User: The target is a MutT/NUDIX family protein from Streptococcaceae.

Target sequence: MADYIKWLRSKVGHQQIITVALVAFLENENGEVLLQKRMDSGLWDLPGGCLELGETLEEALRREVYEETGSNDFEILKQFATYNWGDFSYPNGDKVQPIDICYVCKISKKSIDLEYQDEETKALAWVNLKTDNKPLFNPKMQQAINDYLKMEV

Starting binder sequence: QLLEDYFDSKEQFEKALKKAEEVIKALEEGDYDEAYAIIMQFATSHPNSKNEEGFIEVIKELAKEKSPEMAKIYEDFVEKQFDGNERLH

Structure prediction before any mutation:
């Protein structure tokens, strides 16, 4: 079912739910990682999004990367970490426990049009995560970035 | 009241209050992206849902204290910006 979370909210209202999201560290040939500037906040995030019913984890990852970048021309190398960020409450009263599953991916720089835009993506950028910081939409994602960098050295 | 219900210390409350003041200022200036960013960064940086709920209550109370107009602006902002939670990811 497309938009599983919206459907679930229609059944349970603001009650605590678990969400599962797939997150892509898309690394190019220069060791840079693709970040997106979110339309809703102007803050930066790794491409990704929530699992829908009936999808495998990799199918969801490919769908979300395609929606956010316009590209499916990348290789999934491995799942490197799973994070349980703990309870989170939105200002509207919705309660979640987000689970993020993070993947190392390989992509050619030419496979991404940095001028790509859609309803979710305001901008795309190649970022050297070792030297550059972007203000993150979810500051907890800094832990995943640190773990990614530690693993790849 | 809010301190006792939601926060472990006066320091936590004062940090939340300072950030809530920044949210109200952003809303006054019509910078809804900035208001949303401050809320999300504060809420995701803290260790438990009570602190998140407390921060949201501080913003509400600050908006009410400012004016009925600001309270309405905040309510409309929350309704519009947080409709459909797939936007978290």

All structures and binding effects discussed here are computed predictions rather than measurements.

What happens on changing the binder's glutamine 41 to glutamate and glutamate 52 to leucine?

Advisor: The predicted effect is negative, so the starting design remains the baseline. In it, Gln41 in helix 3 rests against target Leu43 and hydrogen-bonds to the Leu136 backbone, while Glu52 in helix 4 meets target Phe88 and bonds to the Ser89 backbone. The variant has no reliable binding position. Losing those hydrogen bonds is a plausible cause, but the two changes cannot be judged separately.

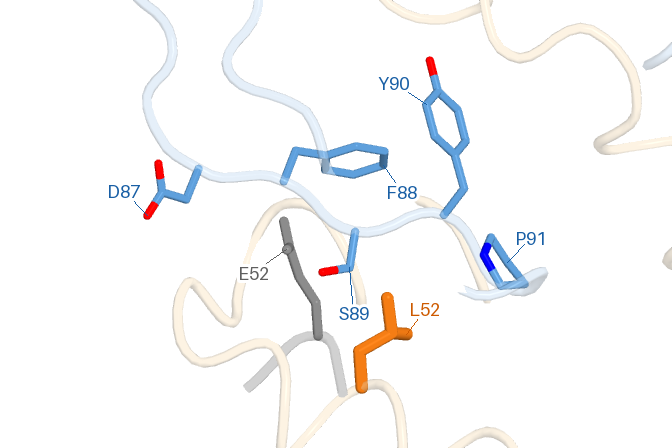
Glutamate 52 to leucine is shown with the old side chain gray, the new one orange, and target residues including Phe88 and Ser89 blue. The close-ups each come from a single predicted structure, whose polar contacts are dashed; only those that persist from model to model count as bonds in the text.

User: What about histidine 89 to isoleucine?

Advisor: Predicted binding is about the same, and the baseline stays. The binder's last residue trades contact with target Ala21 for contact with Met141, and one nonpolar partner may simply compensate for the other.

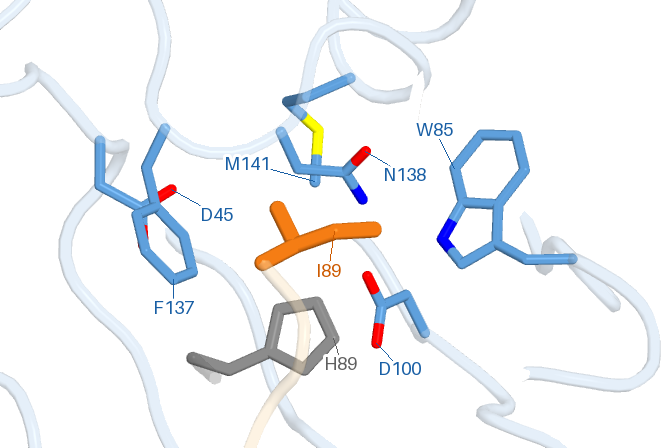
Histidine 89 to isoleucine appears near target Trp85, Phe137 and Met141, with the old binder overlaid on the new pose.

User: How does threonine 44 to serine fare?

Advisor: The predicted effect is neutral, so threonine stays. In helix 3, Thr44 lies against target Phe88, whereas serine only grazes that ring and target residues Asn138 to Lys140. The methyl group that serine lacks seems to contribute little.

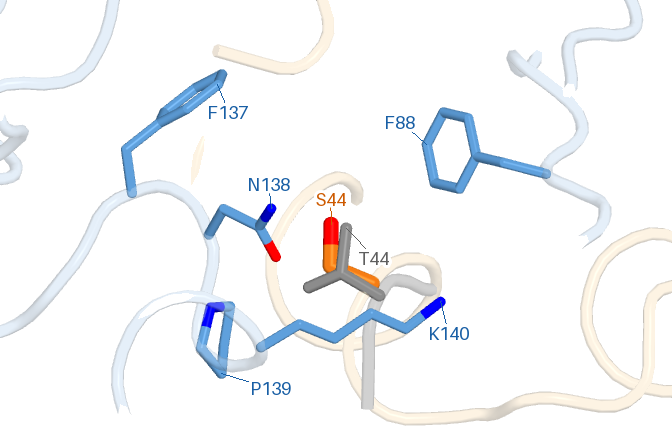
Threonine 44 to serine is shown beside target Phe88, Asn138, Pro139 and Lys140.

User: And serine 49 to asparagine together with glutamine 81 to asparagine?

Advisor: This variant performs much like the baseline in silico, and neither change is kept. In helix 4, Ser49 only brushes target Ser89, while Asn49 contacts Asp87 and hydrogen-bonds to the Phe88 backbone. Position 81 in helix 5 goes from no steady contact to a faint touch on target Asp40 and Ser41. Losses elsewhere, including the bond from binder Asn85 to target Asp94, may offset the gains.

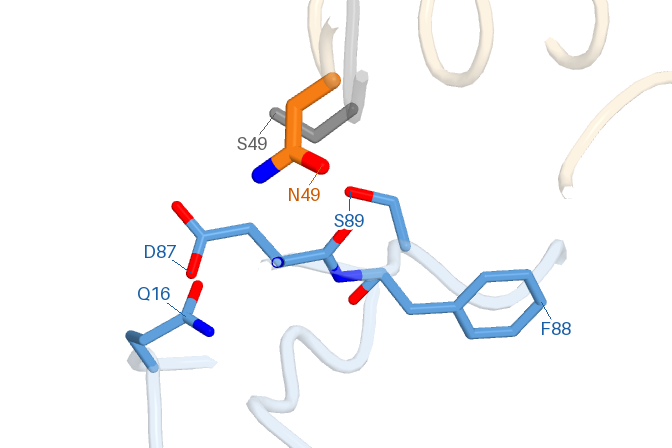
Serine 49 to asparagine is shown with target Asp87, Phe88 and Ser89.

User: What does phenylalanine 82 to proline do?

Advisor: It is predicted to weaken binding and is dropped. From the binder's terminal loop, Phe82 nestles against target Tyr90, Pro91 and Asn92, and its backbone hydrogen-bonds to Asn92. With proline, the binder cannot be placed with confidence. Proline removes the aromatic ring and restricts the backbone, and either could unsettle this patch.

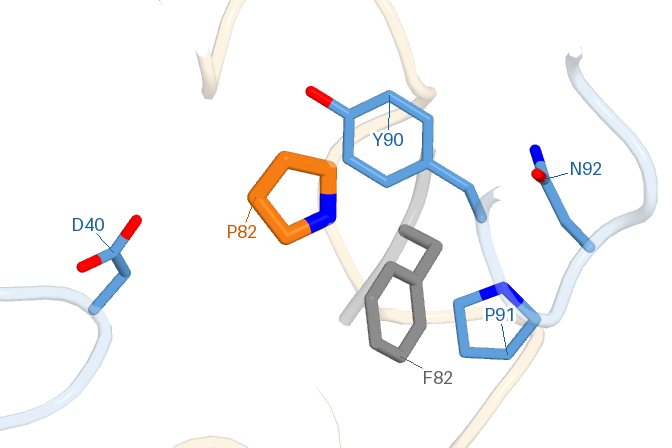
Phenylalanine 82 to proline appears near target Tyr90, Pro91 and Asn92, with the variant overlaid on the earlier pose.

User: How about glutamate 86 to tyrosine?

Advisor: Binding is about as likely as before, by the model, so the baseline holds. The loop residue Glu86 sits near the like charge of target Asp3. Tyrosine removes that pairing, touches target Ile5, Tyr90 and Val96, and hydrogen-bonds to Arg9 and Asp94. However, binder Asn85 loses its Tyr90 contact and Asp94 bond, so tyrosine may largely be taking over its neighbor's role.

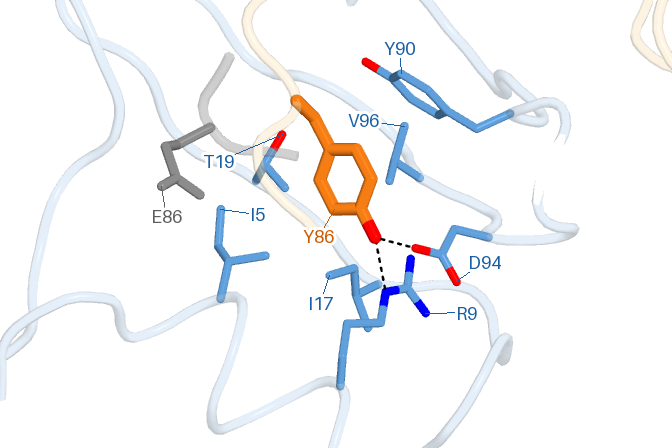
Glutamate 86 to tyrosine appears among target Ile5, Arg9, Tyr90 and Asp94, with the old binder overlaid on the new pose.

User: What comes of aspartate 33 to glutamine?

Advisor: This change is predicted to strengthen binding, and it enters the baseline. Asp33 in helix 3 only skims target Met39, Asp40 and Ser41. Glutamine hydrogen-bonds to the Met39 backbone and settles against Ser41, although binder Asn85 loses its bond to target Asp94. The longer reach and amide donor probably help, as may removing a negative charge near target Asp40.

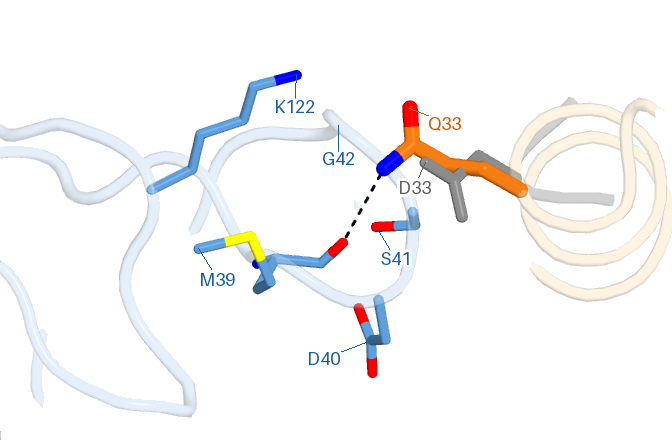
Aspartate 33 to glutamine is shown beside target Met39, Asp40 and Ser41.

User: What about glutamate 52 to methionine with isoleucine 56 to tyrosine?

Advisor: The variant is predicted to bind far more tightly, and both helix 4 changes are carried forward. Met52 keeps the contact with target Phe88 but gives up the hydrogen bond to the Ser89 backbone. Where Ile56 touches only target Pro91, Tyr56 spreads along Ser89, Tyr90 and Pro91 and bonds to that backbone itself. Binder Thr44 also gains contact with target Asn138, and binder Glu53 with Ser89. Tyrosine's broad ring and hydroxyl look well suited to this loop, though the gain belongs to the pair.

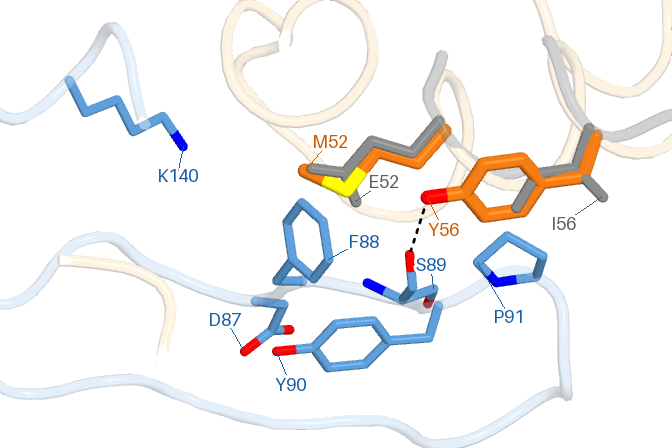
Glutamate 52 to methionine and isoleucine 56 to tyrosine are shown along target Phe88, Ser89, Tyr90 and Pro91.

User: How does phenylalanine 82 to tyrosine compare?

Advisor: It is roughly level with the baseline in silico, so Phe82 remains. Tyrosine preserves the contacts with target Tyr90, Pro91 and Asn92, including the backbone hydrogen bond. The shared ring appears to do the work, with the hydroxyl adding no bond to the target.

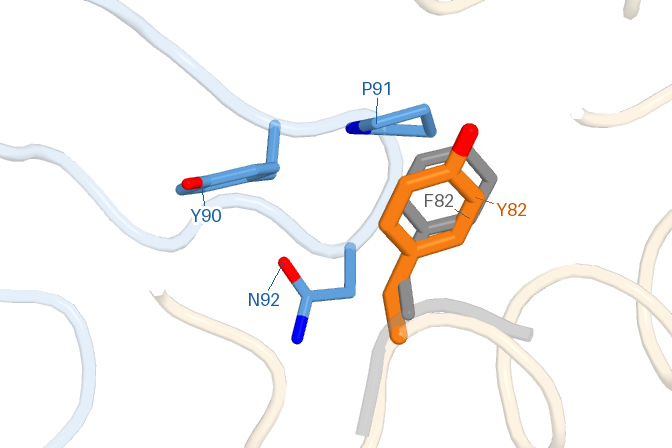
Phenylalanine 82 to tyrosine is shown against target Tyr90, Pro91 and Asn92.

User: And threonine 44 to aspartate?

Advisor: The predicted effect is strongly negative, and the change is discarded. Thr44 contacts target Phe88 and Asn138, but aspartate touches only Pro139. Binder Gln41 loses its own Pro139 contact and binder His46 its backbone bond to target Lys140, despite new contacts at binder Gln33 and Ser49. A likely reason is that a carboxylate is costly to strip of water beside an aromatic ring, and the interface shifts in response.

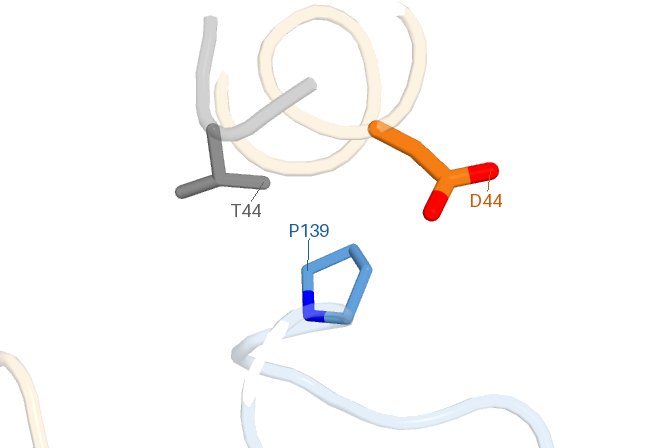
Threonine 44 to aspartate appears beside target Pro139, with the old binder overlaid on the new pose.

User: What is the effect of phenylalanine 82 to leucine?

Advisor: This variant is predicted to bind more weakly, so phenylalanine stays. Leucine retains the backbone bond to target Asn92 and contact with Pro91, but no longer fits against Tyr90 or Asn92. Binder Leu88 also loses target Tyr90, and binder Ser49 loses Asp87. Alongside the proline and tyrosine results, this suggests that the position needs an aromatic ring's breadth, beyond hydrophobicity alone.

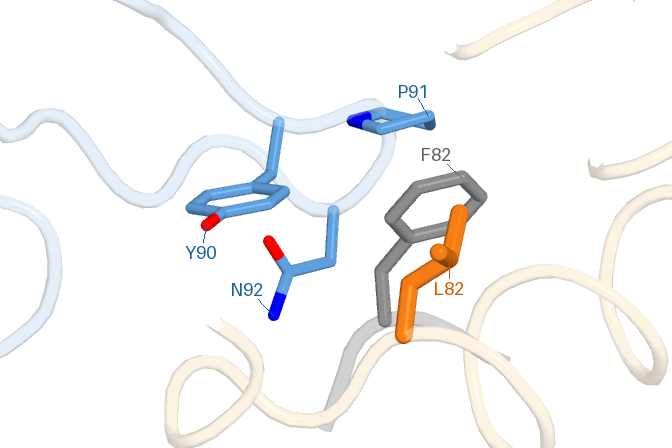
Phenylalanine 82 to leucine is shown with target Tyr90, Pro91 and Asn92.

User: What about valine 78 to asparagine?

Advisor: It underperforms in silico and is not kept. Val78 in helix 5 leans on target Pro91 and Asn92, while asparagine reaches only Pro91. A polar amide is probably a poorer partner for the proline ring than valine's compact hydrocarbon branches.

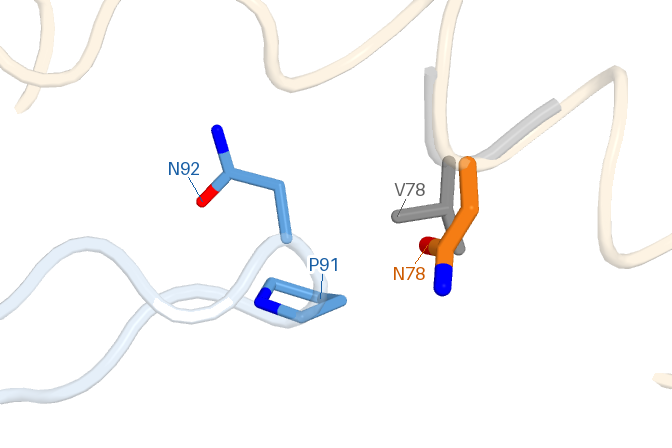
Valine 78 to asparagine is shown next to target Pro91 and Asn92.

User: How does methionine 52 to asparagine turn out?

Advisor: The predicted effect is positive, making this the new baseline. Methionine contacts only target Phe88, whereas asparagine also lies against Ser89 and restores this position's hydrogen bond to its backbone. Binder Ser49 trades contact with target Asp87 for bonds to Ser89 and the Phe88 backbone, and binder Ser45 meets target Pro139. A short amide seems to match the strand's polar backbone groups better than methionine does.

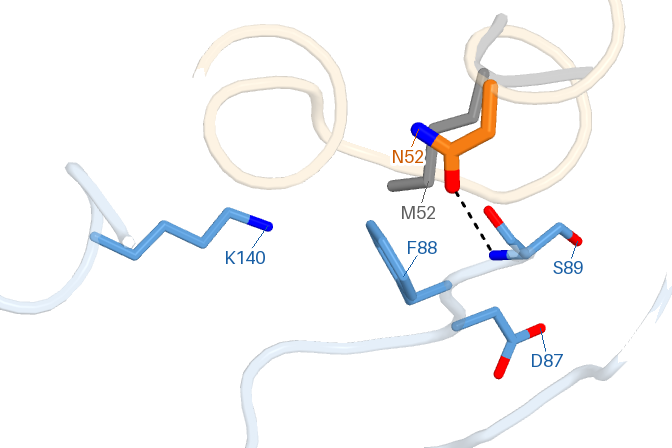
Methionine 52 to asparagine is shown near target Asp87, Phe88 and Ser89.

User: What does threonine 44 to serine do on this baseline?

Advisor: Predicted binding is again essentially unchanged, and Thr44 is retained. Serine keeps the contact with target Asn138 but loses Phe88, while binder Ser49 exchanges its new hydrogen bonds for contacts along target Asp87 to Ser89. Since serine gives up Phe88 at no clear cost, aspartate's penalty more likely comes from its charge or shape than from that lost contact.

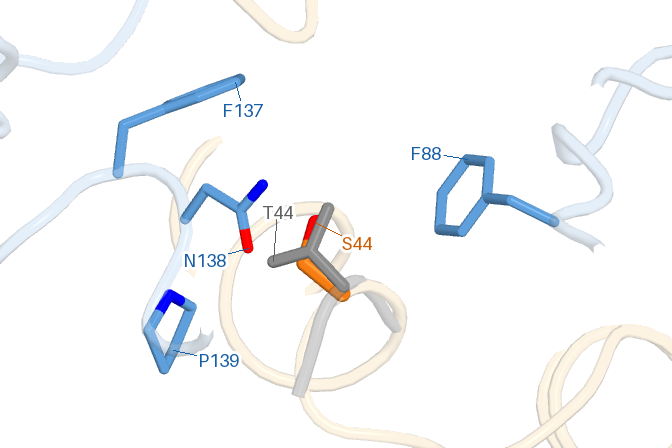
Threonine 44 to serine is shown among target Phe88, Phe137, Asn138 and Pro139.

User: And glycine 84 to leucine?

Advisor: The model finds little difference, so the baseline stands. Gly84 in the terminal loop hardly reaches target Asn92 and Asp94, while leucine contacts Lys6. Binder Asn85 gains contact with target Tyr90 and bonds to Asn92 and Asp94, as binder Glu86 loses Tyr90. The contacts do not explain why these additions bring no benefit.

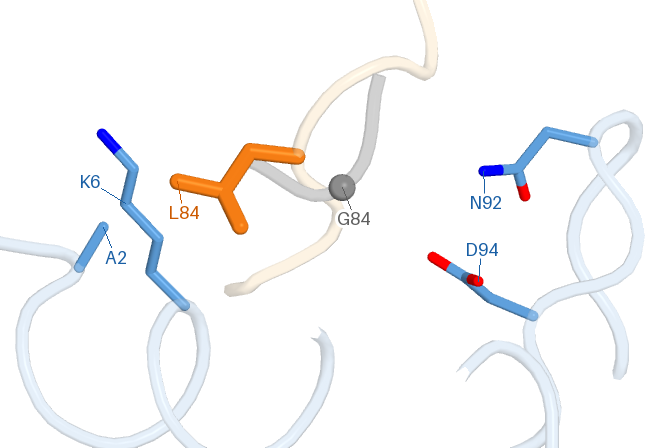
Glycine 84 to leucine is shown with target Lys6, Asn92 and Asp94.

User: What happens with histidine 46 to leucine?

Advisor: The variant outperforms the baseline in silico and replaces it. This loop position after helix 3 hydrogen-bonds to target Lys140 through its backbone with either side chain. Binder Thr44 gains a bond to the target's Phe137 backbone, binder Tyr36 loses contact with Phe137, and binder Ser49 swaps hydrogen bonds for contacts with target Asp87 and Phe88. Leucine's own contacts do not explain the gain, which may arise indirectly from the loop's shape.

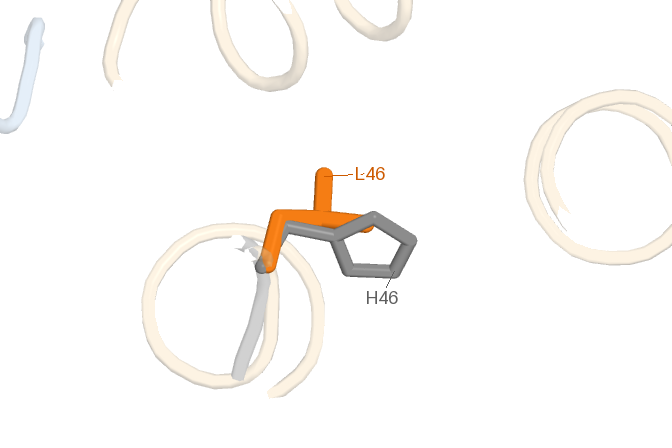
Histidine 46 to leucine is shown with no target residue close enough to be drawn.

User: Which design is best overall?

Advisor: It is this last variant, which is predicted to bind far more tightly than the start. It carries aspartate 33 to glutamine, histidine 46 to leucine, glutamate 52 to asparagine and isoleucine 56 to tyrosine.

Final sequence: QLLEDYFDSKEQFEKALKKAEEVIKALEEGDYQEAYAIIMQFATSLPNSKNNEGFYEVIKELAKEKSPEMAKIYEDFVEKQFDGNERLH

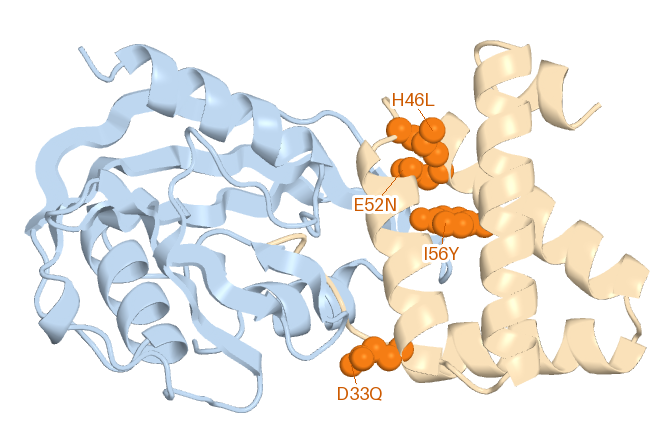
The whole final complex is shown with the target pale blue, the binder pale orange, and side chains that differ from the start as orange spheres.

User: What does this target want from a binder?

Advisor: The predictions favor covering the target's stretch from Phe88 to Asn92 with both nonpolar surface and hydrogen bonds to its backbone. On the binder, that means a short amide at 52, a compact nonpolar residue at 78 and an aromatic ring at 82. Tyrosine at 56 fits this pattern, though it is assessed only in a pair.

Along helix 3, they favor glutamine at 33, reaching the target's Met39 backbone, and a small hydroxyl side chain at 44, with leucine at 46 just beyond. Binder Met40 lies against target Phe88, Tyr90 and Phe137, and binder Gln41 bonds to the Leu136 backbone, but no variant isolates either.

The predictions disfavor aspartate at 44 most sharply, along with asparagine at 78, proline or leucine at 82, and glutamate at 41 combined with leucine at 52. New contacts at binder loop positions 84, 86 and 89 leave predicted binding about the same, so each added contact is best weighed against what its neighbors give up.